Biochemist: This site on a bacterial (4Fe-4S)-binding protein is largely helical and crowded with both acidic and basic side chains. How does an antibody Fv complement one charge without running into its neighbour?

The target: MIASIGGASALLIVTEPTVSGLHDMKRVAELAAHFKVPAMVCVNKYDLNPGQTDAIEELAKKQKMVVLGRIPFDPIFTESMIQGKTIFEYNQDSETSKTVKEIWYNLLSTIQ

The starting Fv: VH: EVQLVESGGGLVQPGGSLRLSCAASGFTFSNYRMHWVRQAPGKGLEWVAYIQVKVGLDYYADSVKGRFTISADTSKNTAYLQMNSLRAEDTAVYYCARESDTPNRIIAGLGYWGQGTLVTVSS VL: DIQMTQSPSSLSASVGDRVTITCRASQSISDELAWYQQKPGKAPKLLIYSASSLQSGVPSRFSGSRSGTDFTLTISSLQPEDFATYYCQQYRNTPFTFGQGTKVEIK

Predicted complex (target, then binder):
């Protein structure tokens, strides 16, 4: 799997606030640093474990990764998927849809 | 040079409405979150609201939810605070503020402030 | 909501004194804490962000530190222009609450 990371222009790590999420993010970040691929982080369902979210984001900052933002736990993801829609097609004005848009713009700003 | 200029303060009766403006210059307005912070006479600072200008994501303090609305007009580089159903406890100097720049897009506190505009809610 | 408990509410000090102001968060806020100085009739001025990072243009006698949810602003040698009110603010989660303030006065 090292070869597929070495070919990437940038890496986005989307993780959840769990002990395994922190360990997985750390391993991927170490590979990205080895191949000199810039890395970015977004914690999904961050409010399910604020303490672990803090730990993930602090580690990311220490390792000079860009924290793009965080996405709350929200039923909109499941509700939109059942209808075969994106969250933006389902409800573009929801707080979660706006948060995801902000993260998207932060991503675009970072990779340029 | 970053500049923020508030206007629209004044005397208003309880239950009335007032709209504050924050004219911004010296930066790309749509790239930032803009905040309102207020200070009642002789009291401490109270965060009121922010808006992420590009996407319209807004948040409010509980004390003003349902009564105040923050908005932004990118064509005028101006943020607004619409204040409805005003109460005596809303009497304060209202500051607009912008977050500081940081590497890695980390929020760094409020590095730029206007001079404030006074709102007095009194019979 | 995250409560910021700032202490002391006021203090008296002389030029040259070392001054310490403390802020405690009611829950973890990581390092997402700022310190502001405010003089009468003026807007607040950012001193410290990210708990310990000095804002550009702020004298090096100001410093910030963190131990868990306890945050400290230190002025190593108080100057005449440092007599003001100081506020902490957490910006981890909305609402971005301030401490109650600490007034630093001439002894």
């Amino acid at each position: 799997m090292i070869a597929s990371i070495g070919g990437a222009s940038a890496l986005l790590i989307v993780t959840e606030p769990t002990v395994s999420g922190l360990h997985d993010m750390k391993r991927v970040a170490e590979l990205a640093a080895h191949f000199k691929v810039p890395a970015m982080v977004c914690v999904n369902k961050y409010d399910l474990n604020p303490g672990q979210t803090d730990a993930i984001e602090e580690l990311a900052k220490k390792q000079k990764m860009v924290v793009l933002g965080r996405i709350p736990f929200d039923p909109i993801f499941t509700e939109s998927m059942i209808q075969g829609k994106t969250i933006f097609e389902y409800n573009q004005d929801s707080e979660t849809s706006k948060t995801v848009k902000e993260i998207w713009y932060n991503l675009l700003s970072t990779i340029q | 040079e970053v500049q923020l200029v508030e206007s629209g303060g004044g005397l208003v009766q309880p239950g009335g409405s007032l709209r504050l403006s924050c004219a911004a210059s010296g930066f790309t307005f749509s790239n930032y979150r803009m905040h309102w912070v207020r200070q009642a006479p002789g009291k401490g600072l109270e965060w009121v609201a922010y808006i992420q200008v590009k996407v319209g994501l807004d948040y409010y303090a509980d004390s003003v939810k349902g009564r105040f609305t923050i908005s932004a007009d990118t064509s005028k580089n101006t943020a607004y605070l619409q204040m409805n159903s005003l109460r005596a406890e809303d009497t304060a100097v209202y500051y607009c503020a912008r977050e500081s720049d940081t590497p890695n897009r980390i929020i760094a506190g409020l590095g730029y402030w206007g001079q404030g505009t006074l709102v007095t809610v009194s019979s | 909501d995250i409560q910021m408990t700032q202490s002391p509410s006021s203090l008296s000090a002389s030029v040259g004194d070392r001054v310490t102001i403390t802020c405690r968060a009611s829950q973890s806020i990581s390092d997402e804490l700022a310190w502001y100085q405010q003089k009468p009739g003026k807007a607040p001025k950012l001193l410290i962000y990210s708990a310990s990072s000095l804002q550009s243009g702020v004298p090096s006698r100001f410093s910030g530190s963190r131990s868990g949810t306890d945050f400290t602003l230190t002025i190593s040698s108080l100057q005449p222009e440092d007599f003001a009110t100081y506020y902490c603010q957490q910006y981890r989660n909305t609402p971005f609450t301030f401490g109650q303030g600490t007034k630093v006065e001439i002894k």

Structural biologist: All structures and binding outcomes here are computed, and none has been measured. Numbering is sequential along each chain; H: and L: mark the antibody's heavy and light chains, and target residues have no prefix.

Biochemist: With the starting Fv as the current lead, what does L:S30A in CDR-L1 do?

Structural biologist: It is predicted to impair binding. L:Ser30 rests against Asp54 and hydrogen-bonds to Glu58. Alanine lacks the hydroxyl for that bond, which may be why this candidate has no reliable pose.

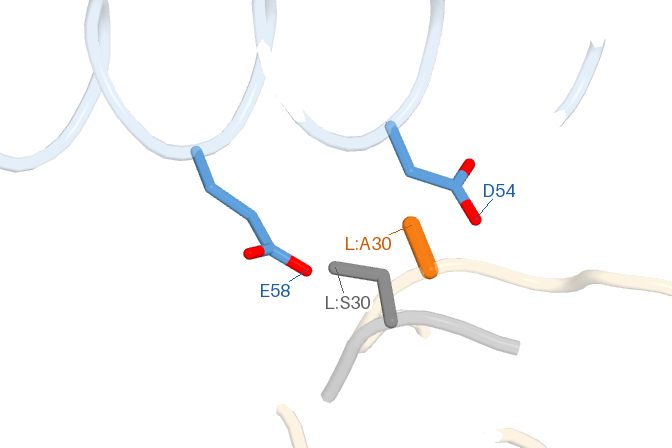
L:S30A near Asp54 and Glu58, with the old side chain gray, the new one orange and target residues blue. In every panel, a dashed line is a polar contact in that particular model; the text goes by what most predictions agree on, which may be fewer bonds.

Biochemist: And L:R92K in CDR-L3?

Structural biologist: Predicted affinity is far lower. L:Arg92 forms salt bridges with Asp54 and Glu57 and lies against Arg70 despite their like charges. Lysine gives no dependable pose. Charge alone seems insufficient: arginine's broad, flat guanidinium is probably better at spanning two carboxylates.

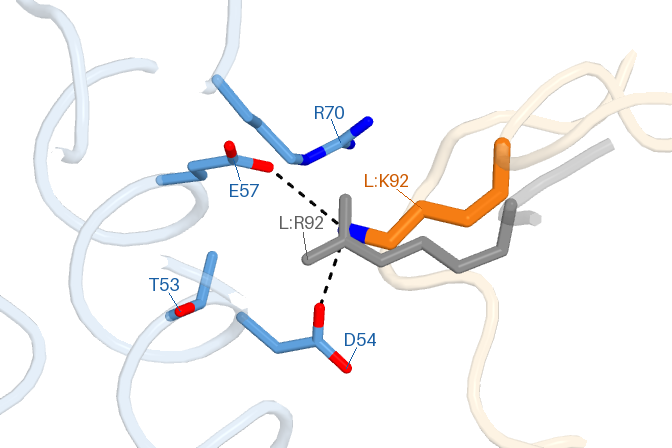
L:R92K with Thr53, Asp54, Glu57 and Arg70.

Biochemist: What about H:G56S in CDR-H2?

Structural biologist: Computed binding is essentially unchanged. Neither residue keeps a lasting contact with the target. Elsewhere, H:Tyr50 meets Glu102 and H:Gln52 meets Tyr105, while H:Asn104 leaves Val66.

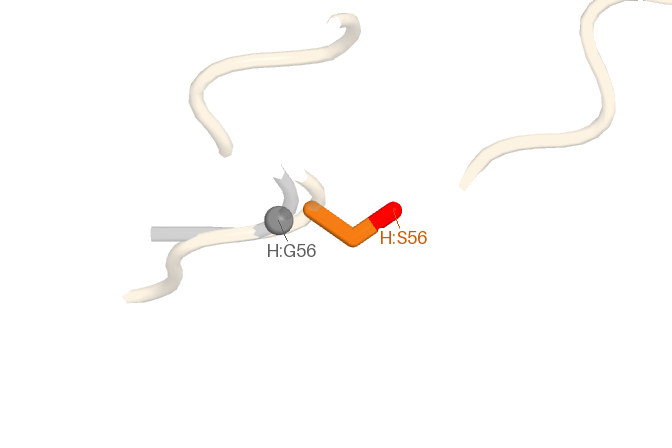
H:G56S, with the old binder overlaid on the new pose and no target residue close enough to draw.

Biochemist: How does H:R105T in CDR-H3 fare?

Structural biologist: It comes out level in the prediction. Arginine only grazes Val67, so there seems little to lose. Threonine sits against Lys61, and H:Asn104 again loses Val66.

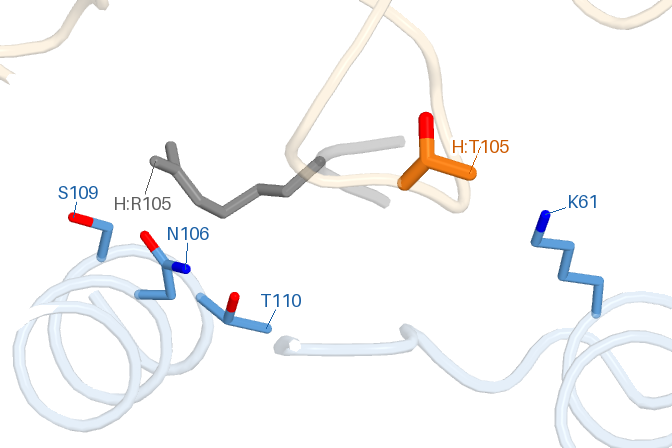
H:R105T with Lys61, Asn106, Ser109 and Thr110.

Biochemist: And next door, H:N104M?

Structural biologist: Predicted affinity is about the same. Asparagine touches Val66, whereas the longer, nonpolar methionine lies against Lys61, apparently an even exchange.

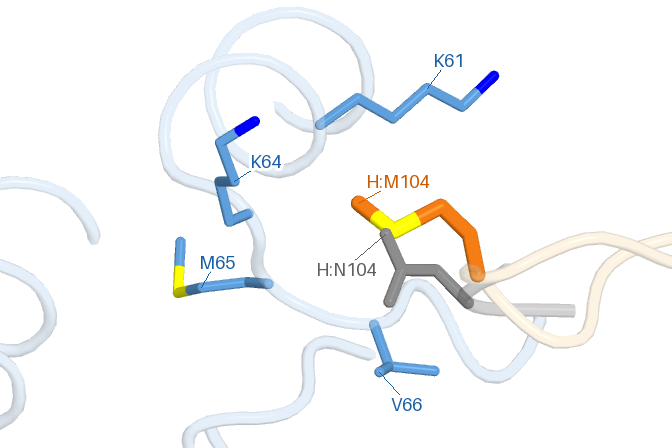
H:N104M with Lys61, Lys64, Met65 and Val66.

Biochemist: What happens with L:S30H?

Structural biologist: Computed binding goes down sharply. No trustworthy pose replaces serine's contacts with Asp54 and Glu58. Histidine can donate a hydrogen bond, but its ring may not fit here. Taken with alanine, this suggests a need for something both small and polar.

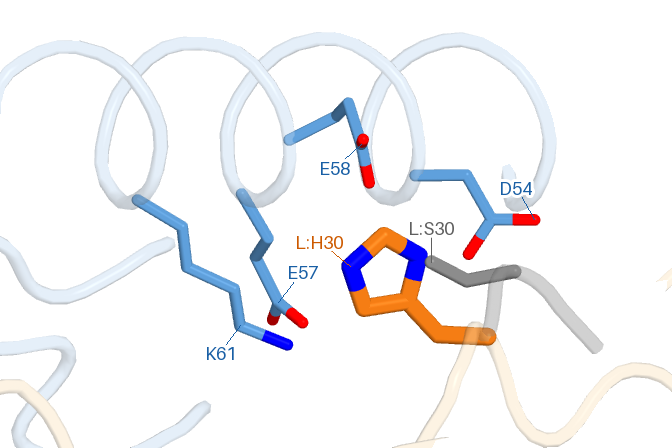
L:S30H with Asp54, Glu57, Glu58 and Lys61.

Biochemist: How about L:N93I in CDR-L3?

Structural biologist: It makes no real difference to predicted binding. Asparagine just brushes Tyr46, and isoleucine finds no consistent partner for its greasy surface. The H:Asn104 contact with Val66 also goes.

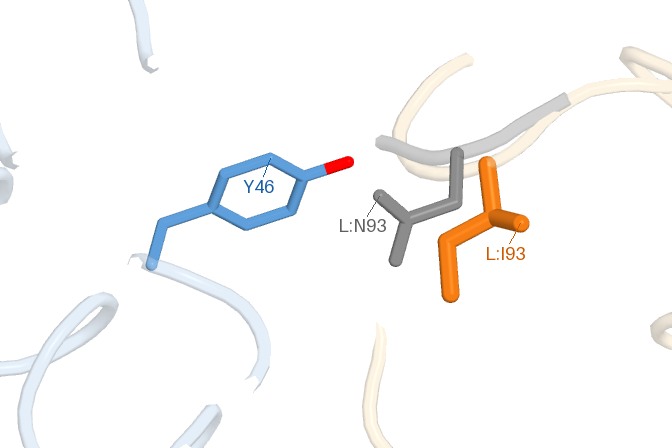
L:N93I beside Tyr46.

Biochemist: What does H:I106V do in CDR-H3?

Structural biologist: The candidate is expected to bind about as well as the current lead. Isoleucine has no stable target contact; the smaller valine reaches Lys61 while H:Asn104 leaves Val66. These light CDR-H3 contacts appear interchangeable.

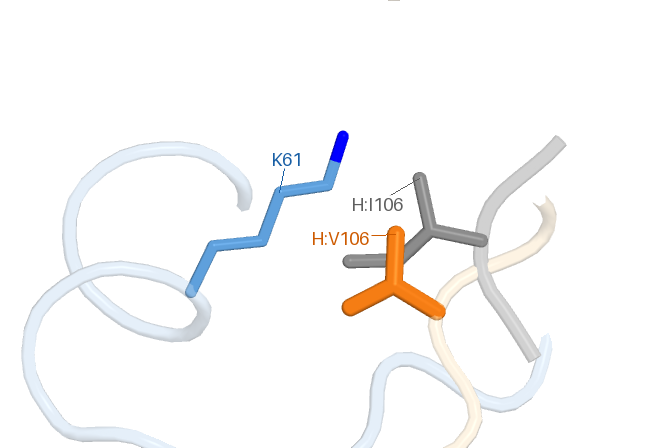
H:I106V beside Lys61.

Biochemist: And H:G56H?

Structural biologist: Computed binding holds steady. Histidine, like glycine, has no lasting hold on the target, which probably explains the tolerance here. H:Gln52 gains Tyr105 and H:Asn104 loses Val66.

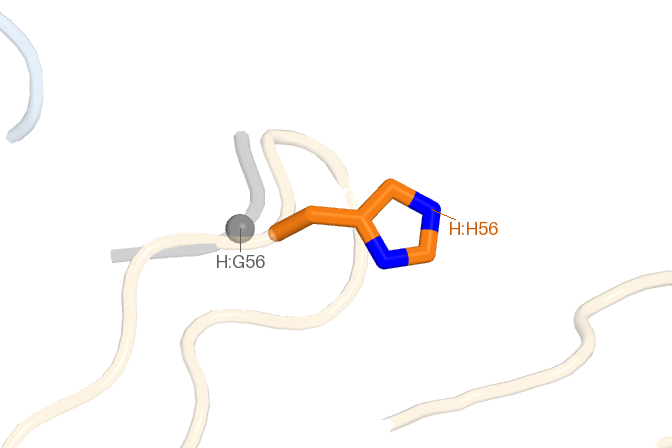
H:G56H, with the old binder overlaid on the new pose and no target residue within drawing range.

Biochemist: What comes of H:Y59F in CDR-H2?

Structural biologist: It is predicted to improve binding. Tyrosine only skims Glu95 and Thr99, while phenylalanine settles against Lys98. Removing the hydroxyl may let the ring fit better along lysine's hydrocarbon stem. L:Ser28 gains Pro50, H:Tyr50 gains Glu102 and H:Gln52 gains Tyr105, though those last two contacts also appear with H:G56S without predicted benefit. This candidate becomes the current lead.

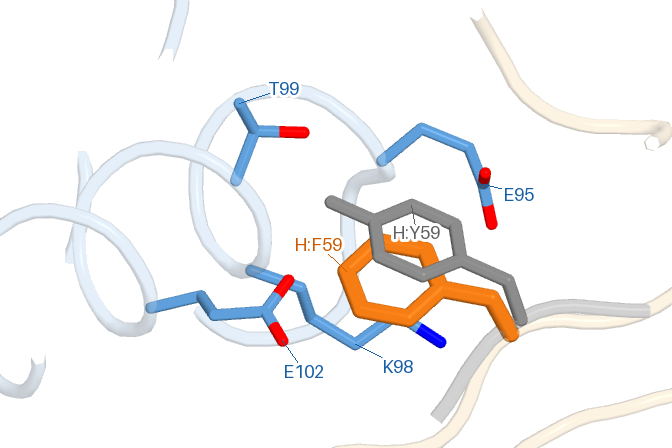
H:Y59F with Glu95, Lys98, Thr99 and Glu102, the old binder overlaid on the new pose.

Biochemist: On that background, what about H:D58Y?

Structural biologist: It comes out behind in the prediction. Aspartate holds Lys98 by a salt bridge and a backbone hydrogen bond; tyrosine keeps only the latter. H:Phe59 gains Glu95, but L:Ser28 loses Pro50 and L:Asn93 loses a hydrogen bond the current lead makes to Arg70. The bulky ring may shift the whole fit.

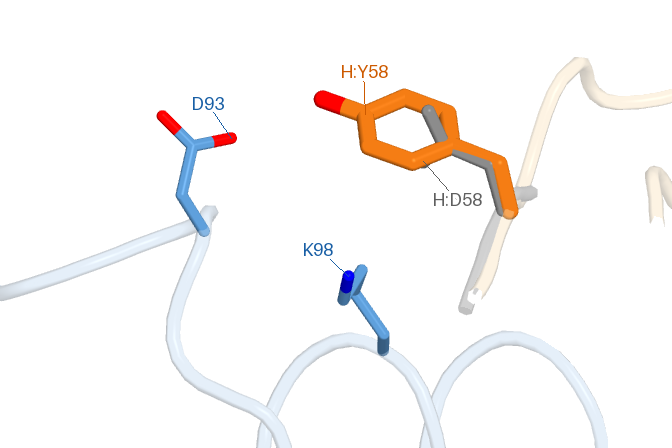
H:D58Y with Asp93 and Lys98.

Biochemist: And L:E32N in CDR-L1?

Structural biologist: That candidate is expected to be a weaker binder. In the current lead, L:Glu32 forms salt bridges with Lys61 and Arg70, while sitting close to the like-charged Glu57. Short, neutral asparagine hardly reaches either basic residue. The bridges seem worth more than the repulsion costs.

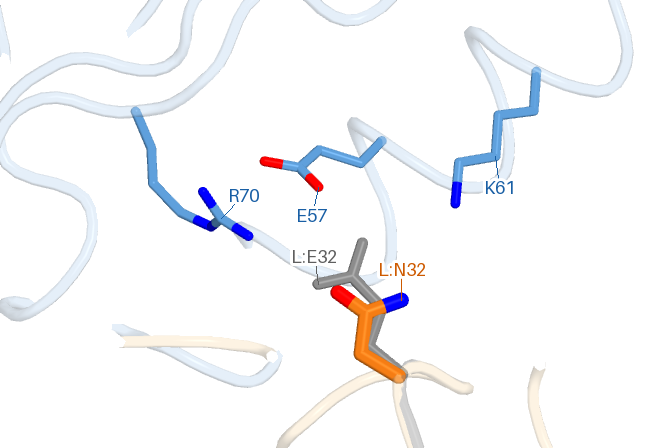
L:E32N with Glu57, Lys61 and Arg70.

Biochemist: What does H:L57T do in CDR-H2?

Structural biologist: Computed binding goes up substantially. In the current lead, leucine lies against Lys101 and Glu102. Threonine keeps both, adds Lys98 and hydrogen-bonds to Glu102. Its methyl and hydroxyl plausibly suit this mix of lysine stems and carboxylate better than a purely nonpolar group. H:Phe59 also gains Glu95, which now forms a salt bridge with framework H:Lys65. This becomes the current lead, with H:Y59F retained.

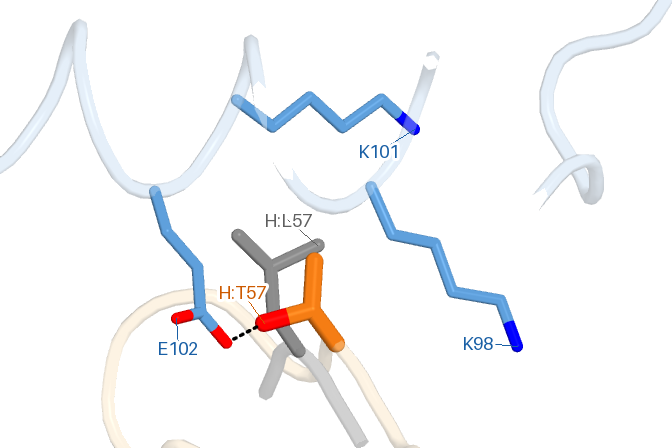
H:L57T with Lys98, Lys101 and Glu102.

Biochemist: How does L:I29K in CDR-L1 compare?

Structural biologist: Predicted affinity is lower. Lysine, like isoleucine, scarcely meets Asp54 and forms no salt bridge. Meanwhile L:Ser28 loses its hydrogen bond to Asp54, and L:Ser30 loses its packing against Asp54 and its bond to Glu58. Isoleucine probably supports the loop shape that positions both serines.

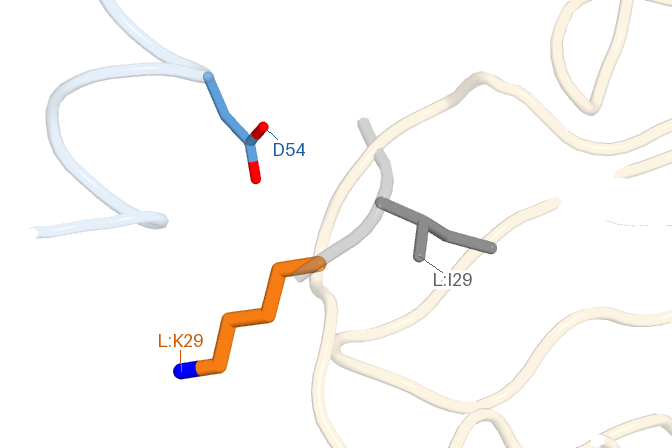
L:I29K beside Asp54.

Biochemist: And H:D58A?

Structural biologist: It roughly ties with the current lead in the prediction. The backbone hydrogen bond to Lys98 survives, while the salt bridge goes, as does that between H:Lys65 and Glu95. Since alanine and tyrosine both remove the charge, tyrosine's setback more likely reflects bulk, although the backgrounds differ. Aspartate stays.

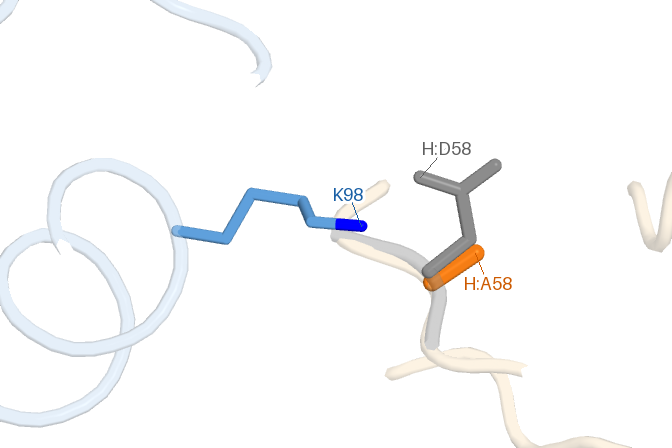
H:D58A beside Lys98.

Biochemist: Which design is best overall?

Structural biologist: The one carrying H:Y59F and H:L57T. It is expected to be a much stronger binder than the starting Fv, and its interface is modelled with confidence.

Its sequence: VH: EVQLVESGGGLVQPGGSLRLSCAASGFTFSNYRMHWVRQAPGKGLEWVAYIQVKVGTDFYADSVKGRFTISADTSKNTAYLQMNSLRAEDTAVYYCARESDTPNRIIAGLGYWGQGTLVTVSS VL: DIQMTQSPSSLSASVGDRVTITCRASQSISDELAWYQQKPGKAPKLLIYSASSLQSGVPSRFSGSRSGTDFTLTISSLQPEDFATYYCQQYRNTPFTFGQGTKVEIK

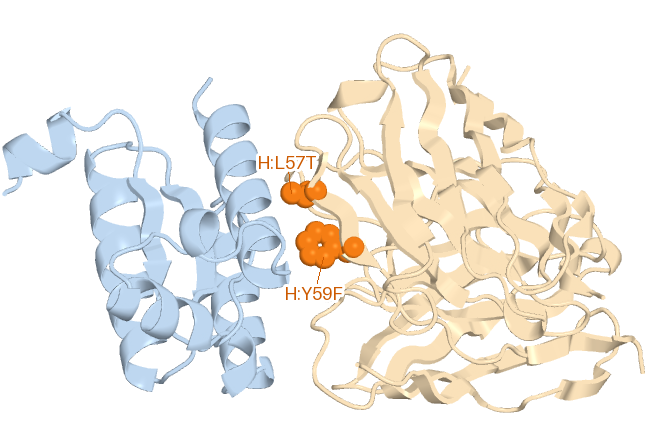
The final complex, with the target pale blue, the binder pale orange and the side chains changed by H:L57T and H:Y59F as orange spheres.

Biochemist: So what does this target want from a binder?

Structural biologist: The predictions favor a grip on two patches. On the light chain, they favor arginine at L:92 spanning Asp54 and Glu57, a small hydroxyl at L:30 for Glu58, glutamate at L:32 between Lys61 and Arg70, and isoleucine at L:29, apparently as loop support. L:Asp31 and L:Arg66 add modelled salt bridges to Lys61 and Glu58, though neither is varied here.

On the heavy chain, they favor a compact hydrogen-bond donor at H:57 for Glu102 and a nonpolar ring at H:59 against Lys98 and Glu95, while H:Lys54 and H:Val55 rest on Tyr105. The charge at H:58 looks optional, and H:56, H:104 to H:106 and L:93 tolerate the substitutions tried without predicted gain.

The predictions argue against a bulky ring at H:58 or L:30, removing the L:30 hydroxyl or the L:32 charge, and placing lysine at L:29 or L:92 merely because acidic residues lie nearby.